The starting design is a nanobody of 112 residues, modelled against a 2-haloalkanoic acid dehalogenase from Paenibacillus.

Target sequence: MLIDQAKEVVTVLRKKYKTGLITNGKTNIQYGKIDQIGMRNDFDIIIVSEEAGVKKPDPSIFEMACTALDVRSEECIYIGDHPMNDIEGAFRAGMETIWMQANQPWQDGLTAKPLHTIDQLSKLKELL

Starting nanobody: EVQLVESGGGLVQAGGSLRLSCVASGIDVSIYWLAWYRQPPGNERDWVATIFSRFLSYADSVKGRFTVSRDNAKNTLYLQMNSLEPEDTATYYCWDNRNDIWGQGTLVTVSS

The two are predicted to dock like this:
């Protein structure tokens, strides 16, 4: 169910936006997961931290994504569920953010101010 | 239309060196995210090195021994492998991230 919702949302958003995926992990594991859900071709760029040589929240991995998509960070919205790795990381790299509330509570001391906080990925079709 | 062709593999003794080539067509090696992977016999493909724009990265197992580079005029990616160990024995592939295209591979055998 969540996999179906994610693929539908990305398919809709790709009509209006360049899309990318940044994931921390080992290449074999992360590409295996992406292939299993059938989304390998749904992104204009996929960055796995092992093969990038840096990981979220390091700003370099977000810069790589912007370079690959030929956009500035100020033109980007980053959606993620991890308050530090995703939201604070992308915010410090100069992107706007949308926090997807899942299993991770918000952490004290973070500076990011998400444009939206959502609990369902399908909400992105309305907000974007 | 996008093709990657690896070459330069062979048999080499431990401590030796080899340089692998990956000739690209249909893409520009100067701007694309390209990587070297290797598949040891009976194992999964493992990431070796990435070159993308100004960014370079290497797997811990090859840092200091392998160097990735490119020749934009020849549209070719290189992997210089020094201080080779038997554990480096594998089929080496180049990979284009954007199009998810692999070459056919070139075999490197390192004997002790």
């Amino acid at each position: 169910m969540l996999i179906d919702q994610a693929k539908e949302v990305v398919t809709v958003l790709r009509k209006k936006y360049k899309t990318g995926l940044i994931t921390n992990g080992k290449t074999n594991i992360q590409y295996g997961k992406i292939d299993q859900i059938g989304m390998r071709n749904d992104f204009d760029i996929i960055i796995v931290s092992e093969e990038a040589g840096v990981k979220k929240p390091d700003p370099s991995i977000f810069e790589m994504a912007c370079t690959a998509l030929d956009v500035r960070s100020e033109e980007c919205i980053y959606i993620g569920d991890h308050p530090m790795n995703d939201i604070e990381g992308a915010f410090r790299a100069g992107m706007e953010t949308i926090w997807m509330q899942a299993n991770q509570p918000w952490q004290d001391g973070l500076t990011a101010k998400p444009l939206h906080t959502i609990d369902q990925l399908s909400k992105l079709k309305e907000l974007l | 239309e996008v093709q990657l062709v690896e070459s330069g593999g062979g048999l080499v003794q431990a401590g030796g060196s080899l340089r692998l080539s990956c000739v690209a067509s249909g893409i520009d090696v100067s701007i694309y995210w390209l990587a070297w992977y290797r598949q040891p016999p009976g194992n999964e493909r493992d990431w070796v090195a990435t070159i993308f724009s100004r960014f370079l990265s290497y797997a811990d197992s090859v840092k200091g021994r392998f160097t990735v580079s490119r020749d934009n005029a020849k549209n070719t990616l290189y992997l210089q492998m020094n201080s080779l160990e038997p554990e480096d024995t594998a089929t080496y592939y180049c990979w284009d991230n954007r199009n998810d295209i692999w070459g056919q591979g070139t075999l490197v055998t390192v004997s002790s």

Residues are numbered sequentially along each chain, not by an antibody scheme. All structures here are computed, so every effect on binding is a prediction rather than a measurement.

The nanobody gathers around the target's E51. Binder Y37 hydrogen-bonds to it, T50 and S57 bond to its backbone, and W33, W47 and W95 lie against it. In CDR2, F52 and F55 cover the target helix bearing M64. In CDR3, N97 and R98 bond to the target backbone, and D100 pairs with target R40. Framework residues E44 and R45 reach target N28. This design is the current lead until a variant surpasses it.

## Trial 1: T50N and R98L

Binder T50 hydrogen-bonds to the backbone of target E51, and binder R98 to that of A68. Are T50N and R98L together predicted to be neutral for binding?

No, they are predicted to be very detrimental, and the variant cannot be placed reliably. Leucine has no side-chain donor, and asparagine holds its polar atoms farther out than threonine, so either bond may be lost.

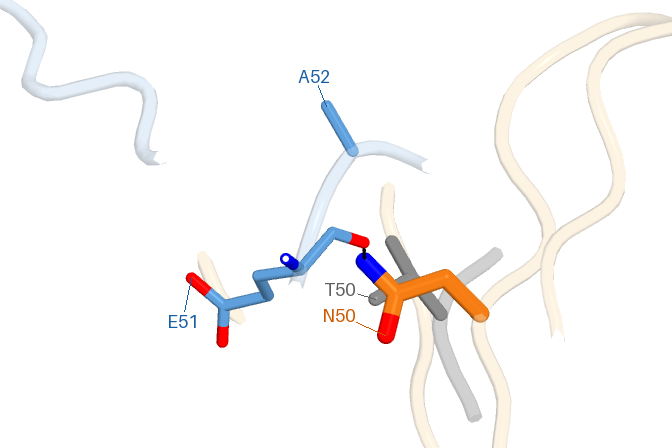
T50N beside target E51 and A52, with the old side chain gray, the new one orange and target residues blue. Throughout, dashed lines are the polar contacts of just the one model drawn; the text follows the consensus of the predictions, so the two can differ.

## Trial 2: N97L and D100L

Binder N97 bonds to the backbone of target I46, while D100 forms a salt bridge with target R40. Which is expected to bind more strongly, the current lead or the N97L, D100L variant?

The current lead, by a wide margin. No dependable pose emerges for the variant. Leucine resembles both residues in size but supplies neither hydrogen bonds nor charge, which suggests that at least one position needs polarity.

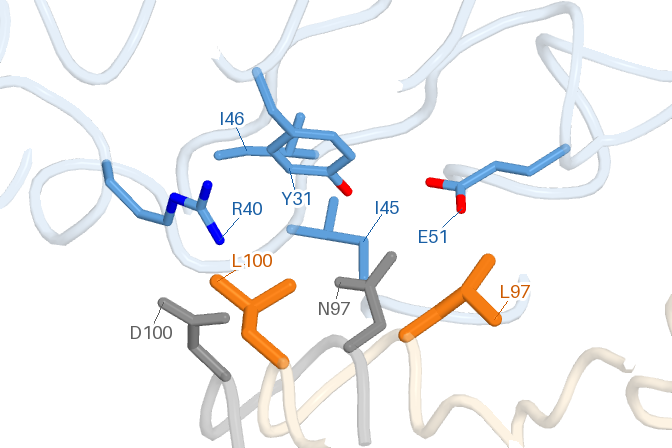
N97L and D100L with target Y31, R40, I45, I46 and E51.

## Trial 3: S57W

Binder S57 bonds to the backbone of target E51. If the S57W variant were made, would it be expected to lose grip?

Yes, its predicted grip loosens greatly, and its position on the target becomes uncertain. Tryptophan is probably too bulky this close to the target's main chain.

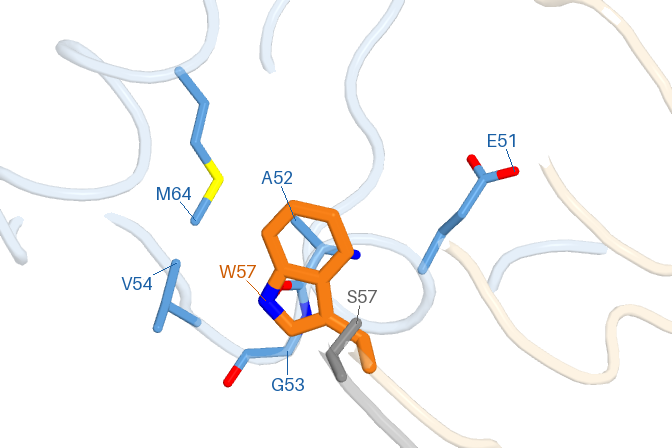
S57W with target E51, A52, G53, V54 and M64.

## Trial 4: T50S and S57H

Binder T50 and S57 both offer hydroxyls to the backbone of target E51. How does predicted binding shift, if at all, with T50S and S57H?

It shifts far downward, with no settled pose. Serine keeps the hydroxyl but lacks the methyl that may orient it, while histidine adds bulk nearby. This trial cannot separate their effects.

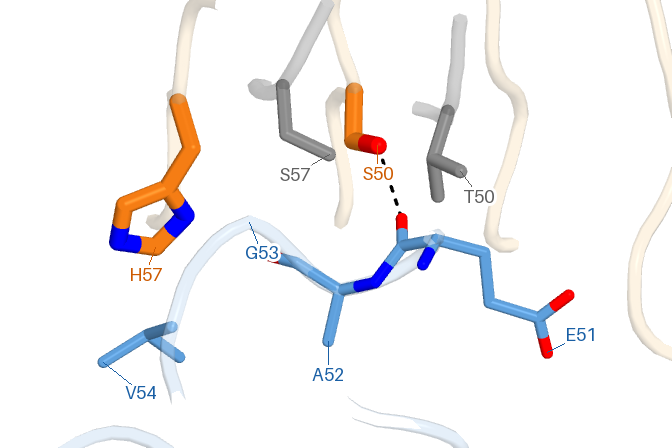
S57H and T50S with target E51, A52, G53 and V54.

## Trial 5: S57H and N97Q

Binder S57 and N97 bond to the target backbone at E51 and I46, respectively. Is the S57H, N97Q variant predicted to bind worse than the current lead?

No, they are comparable, and the lead stays. H57 rests against target G53 and V54, while Q97 keeps the I46 bond and adds bonds to target Y31 and E51. Binder Y37 gains a bond to target T27, but binder R45 and R98 lose their backbone bonds, so gains and losses may cancel. Histidine can evidently fit at 57, which casts suspicion on T50S in trial 4, although Q97 could be compensating here.

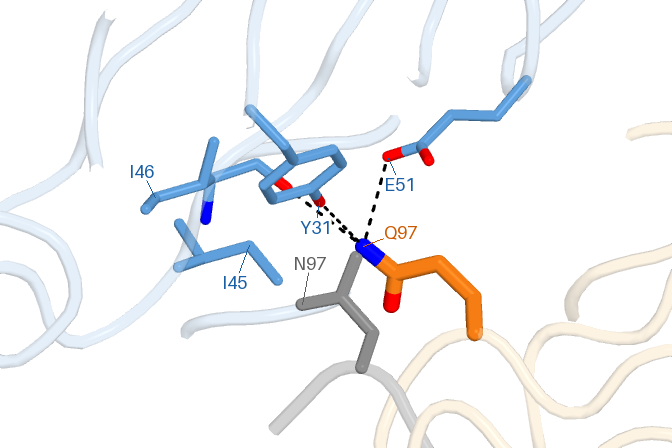
N97Q with target Y31, I45, I46 and E51.

## Trial 6: W33Y, F52Q and N97T

Binder W33 lies against target I47, E51, A52 and M64; F52 covers M64, T67 and A68; and N97 bonds to the I46 backbone. How does a variant with W33Y, F52Q and N97T fare in the predictions?

It fares far worse and finds no convincing placement. Glutamine brings a polar group to a largely nonpolar patch, and threonine may be too short to reach I46, but no swap can be singled out.

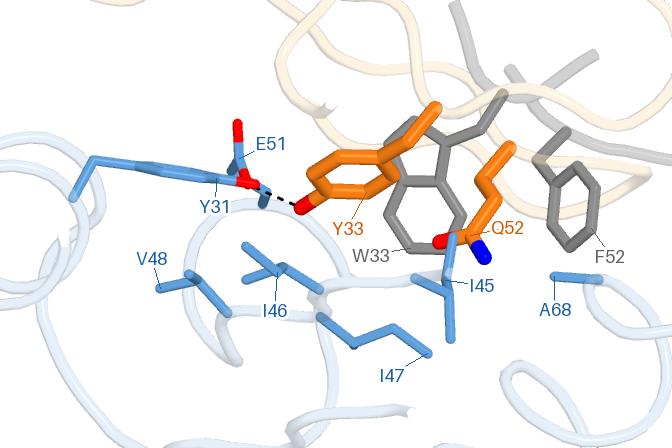
W33Y and F52Q with target Y31, I45, I46, I47, V48, E51 and A68.

## Trial 7: W33Y and D100N

Binder W33 spans target I47, E51, A52 and M64, and D100 pairs with target R40. Are W33Y and D100N together a neutral change for predicted binding?

No, they are beneficial, and the variant becomes the current lead. Y33 still touches E51 and M64 and now hydrogen-bonds to E51. N100 trades the salt bridge for a bond to target N41. Binder Y37 and N97 gain contact with target T27 and I45, respectively, while binder R45 releases N28. A tyrosine hydroxyl suits glutamate and may explain the gain, though the swaps share the credit.

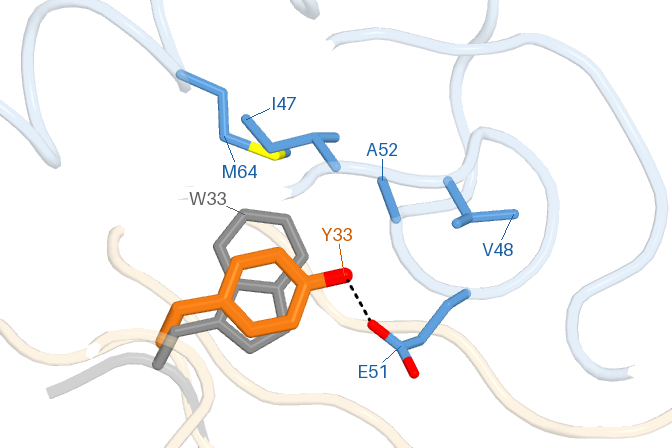
W33Y with target I47, V48, E51, A52 and M64.

## Trial 8: N97Q

Binder N97 now touches target I45 as well as bonding to the I46 backbone. Which should bind more strongly in the model, the N97Q variant or the current lead?

The current lead, by far. Q97 keeps the I46 bond but loses I45, and binder Y33 loses target M64. The extra bonds from trial 5 do not appear. The longer side chain may displace its neighbours in this setting, so tolerance for glutamine seems to depend on the surrounding residues.

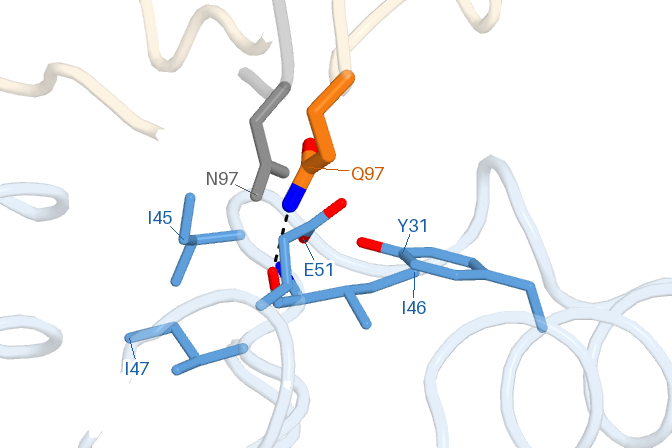
N97Q with target Y31, I45, I46, I47 and E51.

## Trial 9: F55I

Binder F55 rests on target S60 and M64. Would an F55I variant be predicted to lose grip?

Yes, severely, and the model cannot settle on a pose. Isoleucine is also hydrophobic, so the likely problem is shape: a short, branched side chain may not cover methionine as a flat ring does.

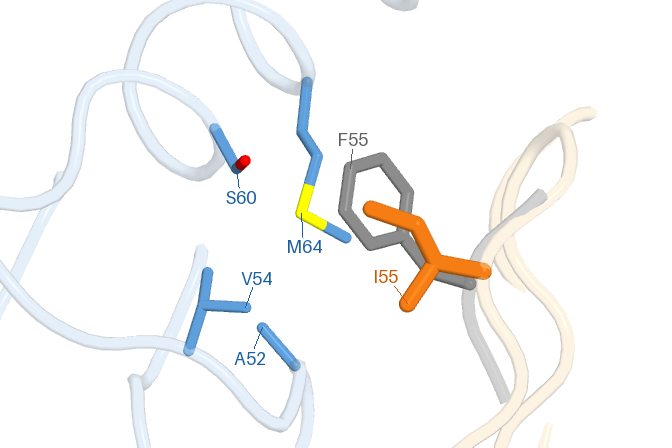
F55I with target A52, V54, S60 and M64.

## Trial 10: Y33K, F52S and F55Y

Binder Y33 bonds to target E51, F52 covers T67 and A68, F55 meets S60, and all touch M64. Which way, if any, does predicted binding move with Y33K, F52S and F55Y?

It drops steeply, leaving no trustworthy pose. Lysine could in principle pair with E51, but these swaps together make the surface facing M64 much more polar, which probably undermines the fit.

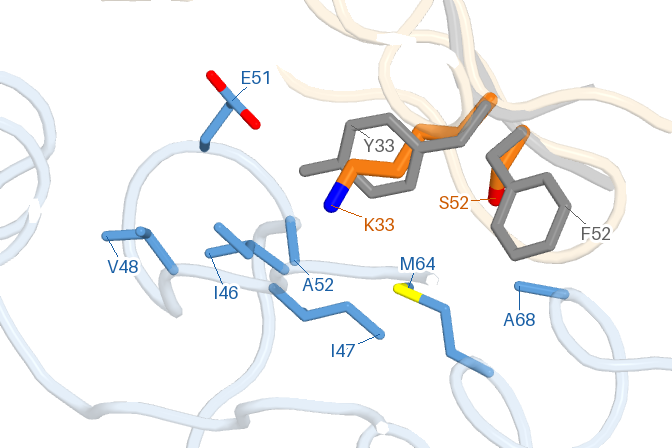
Y33K and F52S, laid onto the earlier design's pose, with target I46, I47, V48, E51, A52, M64 and A68.

## Trial 11: T50Y

Binder T50 still bonds to the backbone of target E51. Is T50Y expected to bind worse than the current lead?

Yes, much worse, with no reliable placement. Tyrosine carries its hydroxyl at the end of a large ring, probably too far out for this space. Both earlier variants that replaced T50 also fared badly, consistent with a need for threonine's particular shape.

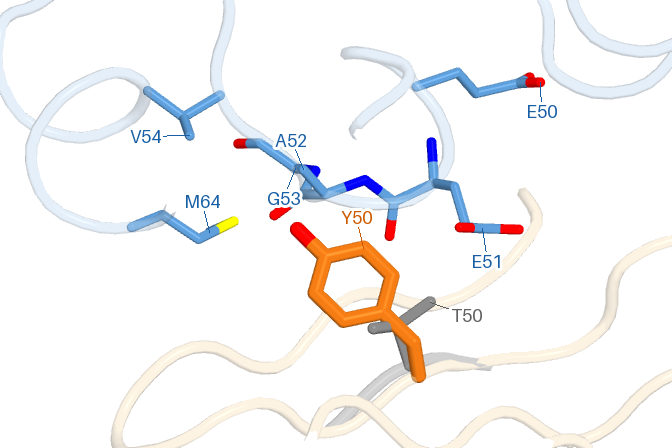
T50Y, laid onto the earlier design's pose, with target E50, E51, A52, G53, V54 and M64.

## Trial 12: R98Q

In the current lead, binder R98 only grazes target D44 and A68. How does R98Q compare in predicted binding?

It fares better and becomes the current lead. Q98 settles against target I45, although binder Y37 loses target T27 and binder W95 loses target Y31. The gain belongs to this swap alone. A shorter, uncharged but still polar side chain plausibly fits beside I45 more easily than a loosely engaged arginine.

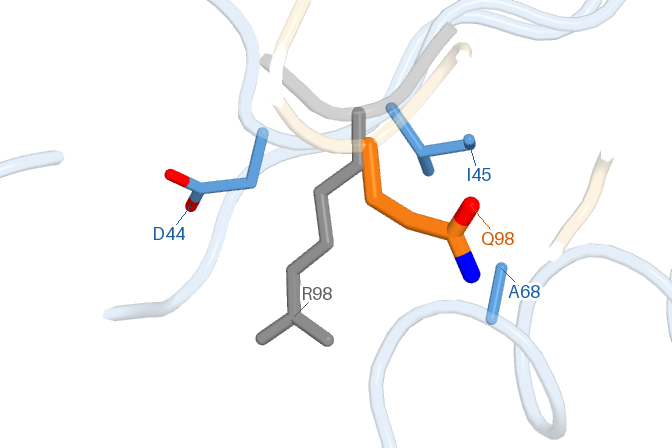
R98Q with target D44, I45 and A68.

## Trial 13: F52L and N100D

Binder F52 covers target M64, T67 and A68, while N100 now just brushes R40 and N41. Are F52L and N100D together predicted to be neutral?

Yes, and the lead is unchanged. L52 covers the same patch, and D100 restores the R40 salt bridge. Binder S57 and Q98 gain backbone bonds to target A52 and A68, while binder W47 and F55 lose target T27 and S60. Position 52 apparently needs no aromatic ring, and the salt bridge brings no evident advantage in this pairing.

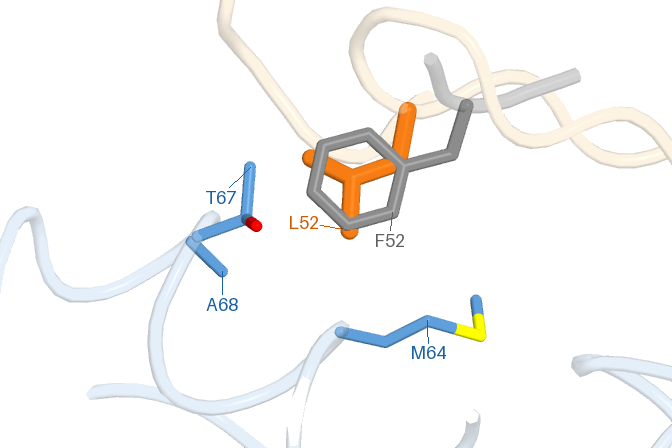
F52L with target M64, T67 and A68.

## Trial 14: Y33F and F55S

Binder Y33 touches and hydrogen-bonds to target E51, and F55 lies on S60 and M64. Between the Y33F, F55S variant and the current lead, which is the stronger predicted binder?

The current lead is much stronger. F33 touches E51 without bonding to it, and S55 hardly reaches M64. Binder W95 loses target E51, and binder N97 trades target I45 for a bond to Y31. Losing either the hydroxyl or the ring could be responsible, and trial 9 already suggests that F55 matters.

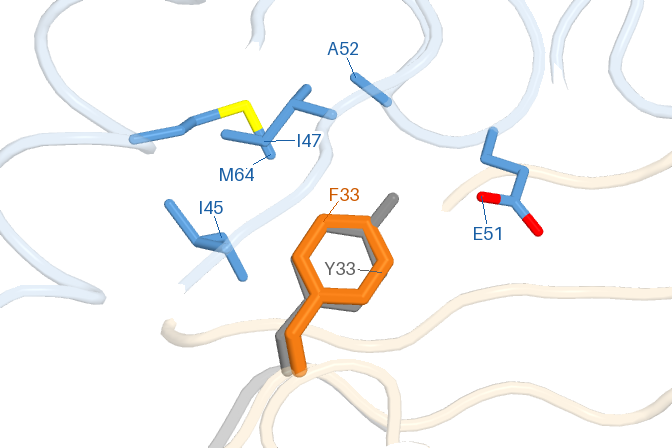
Y33F with target I45, I47, E51, A52 and M64.

## Trial 15: F52L, S53D and S57A

Binder F52 covers target M64, T67 and A68, S53 has no lasting contact, and S57 bonds to the E51 backbone. Would F52L, S53D and S57A together loosen the modelled grip?

No, it tightens, and this variant becomes the current lead. L52 retains the patch, D53 leans on target T67, and A57 only skims target E51, A52 and G53. Binder Y37 regains target T27, F55 reaches target E63, and Q98 bonds to the A68 backbone. CDR2 may sit more snugly along the helix, though no swap is isolated. The S57 bond appears dispensable, which supports bulk as the problem with S57W.

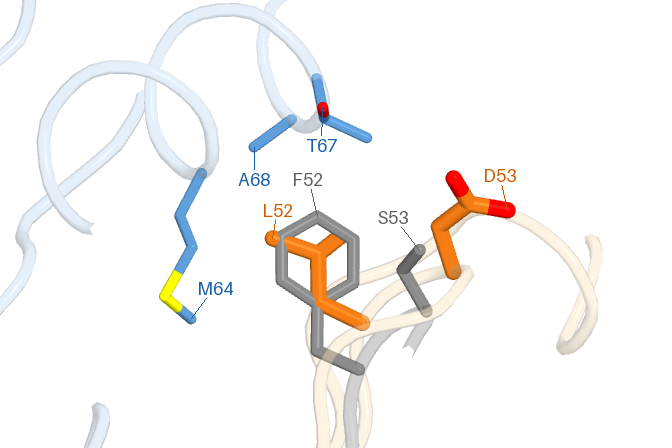
F52L and S53D with target M64, T67 and A68.

## Trial 16: D28S, S30E and L56I

Binder D28 and S30 in CDR1 and L56 in CDR2 make no persistent contact with the target. Does predicted binding shift with D28S, S30E and L56I?

It does not shift appreciably, so the lead stays. The replacements also remain clear of the target, which probably explains the lack of effect.

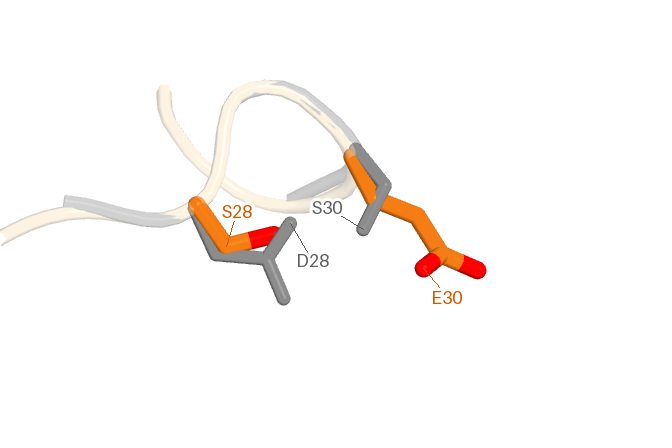
D28S and S30E, with no target residue close enough to draw.

## Trial 17: S30E and I31T

Like S30, binder I31 lies outside the interface. Is the S30E, I31T variant a worse predicted binder than the current lead?

No, they are comparable, and neither swap is kept. E30 and T31 do not engage the target, so added charge and polarity seem to matter little in this part of CDR1.

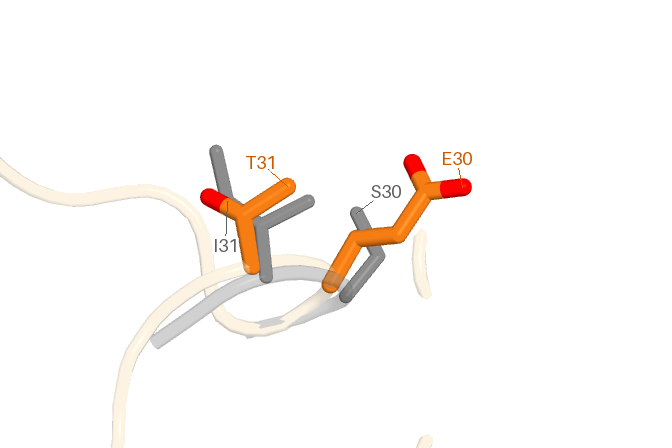
S30E and I31T, with no target residue near enough to show.

## Trial 18: Y33K, L52P and F55Y

Binder Y33 touches target I45 and bonds to E51, L52 covers M64, T67 and A68, and F55 meets E63 and M64. How is a variant with Y33K, L52P and F55Y expected to fare?

It fares far worse, and its pose is unresolved. Proline may distort CDR2, but Y33K and F55Y also featured in the poor result of trial 10, so the blame cannot be assigned.

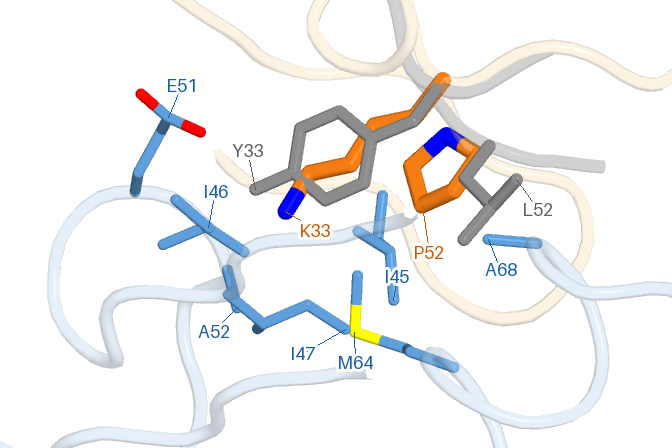
Y33K and L52P, laid onto the earlier design's pose, with target I45, I46, I47, E51, A52, M64 and A68.

## What this target wants

The best design comes from trial 15 and carries W33Y, F52L, S53D, S57A, R98Q and D100N. It is predicted to bind far better than the start, with a confidently modelled interface.

Final nanobody: EVQLVESGGGLVQAGGSLRLSCVASGIDVSIYYLAWYRQPPGNERDWVATILDRFLAYADSVKGRFTVSRDNAKNTLYLQMNSLEPEDTATYYCWDNQNNIWGQGTLVTVSS

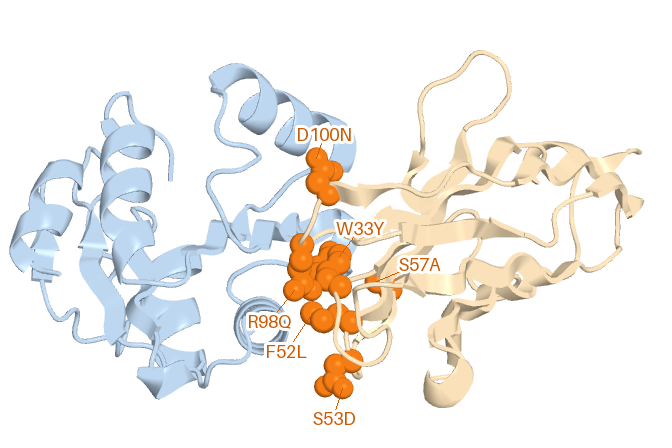
The whole final complex, with the target pale blue, the binder pale orange and side chains that differ from the start as orange spheres.

The predictions favor surrounding target E51 with aromatic rings and hydrogen-bond donors. Binder Y33 and Y37 supply both, W47 and W95 lie alongside, and T50 bonds to its backbone. Positions 37, 47 and 95 were never varied, so their roles rest on the structures alone.

Along the target's M64 helix, the predictions favor leucine or phenylalanine at binder position 52 and phenylalanine at 55. At the edge, binder D53 touches target T67, and binder R54 forms a salt bridge with target E63. Nearby, a small residue such as alanine suits binder position 57.

In CDR3, the predictions favor neutral amides: N97 for the target's I46 backbone, Q98 for I45 and the A68 backbone, and N100 for a hydrogen bond to R40, where aspartate also appears acceptable.

They weigh against replacing binder T50, putting tryptophan at 57, removing the ring at 55, or lengthening N97 in the Y33, N100 background. Variants with lysine at 33, polar residues or proline at 52, or leucines in CDR3 also fare badly, though always alongside other swaps. Binder positions 28, 30, 31 and 56 appear tolerant, with no predicted gain from the changes tried.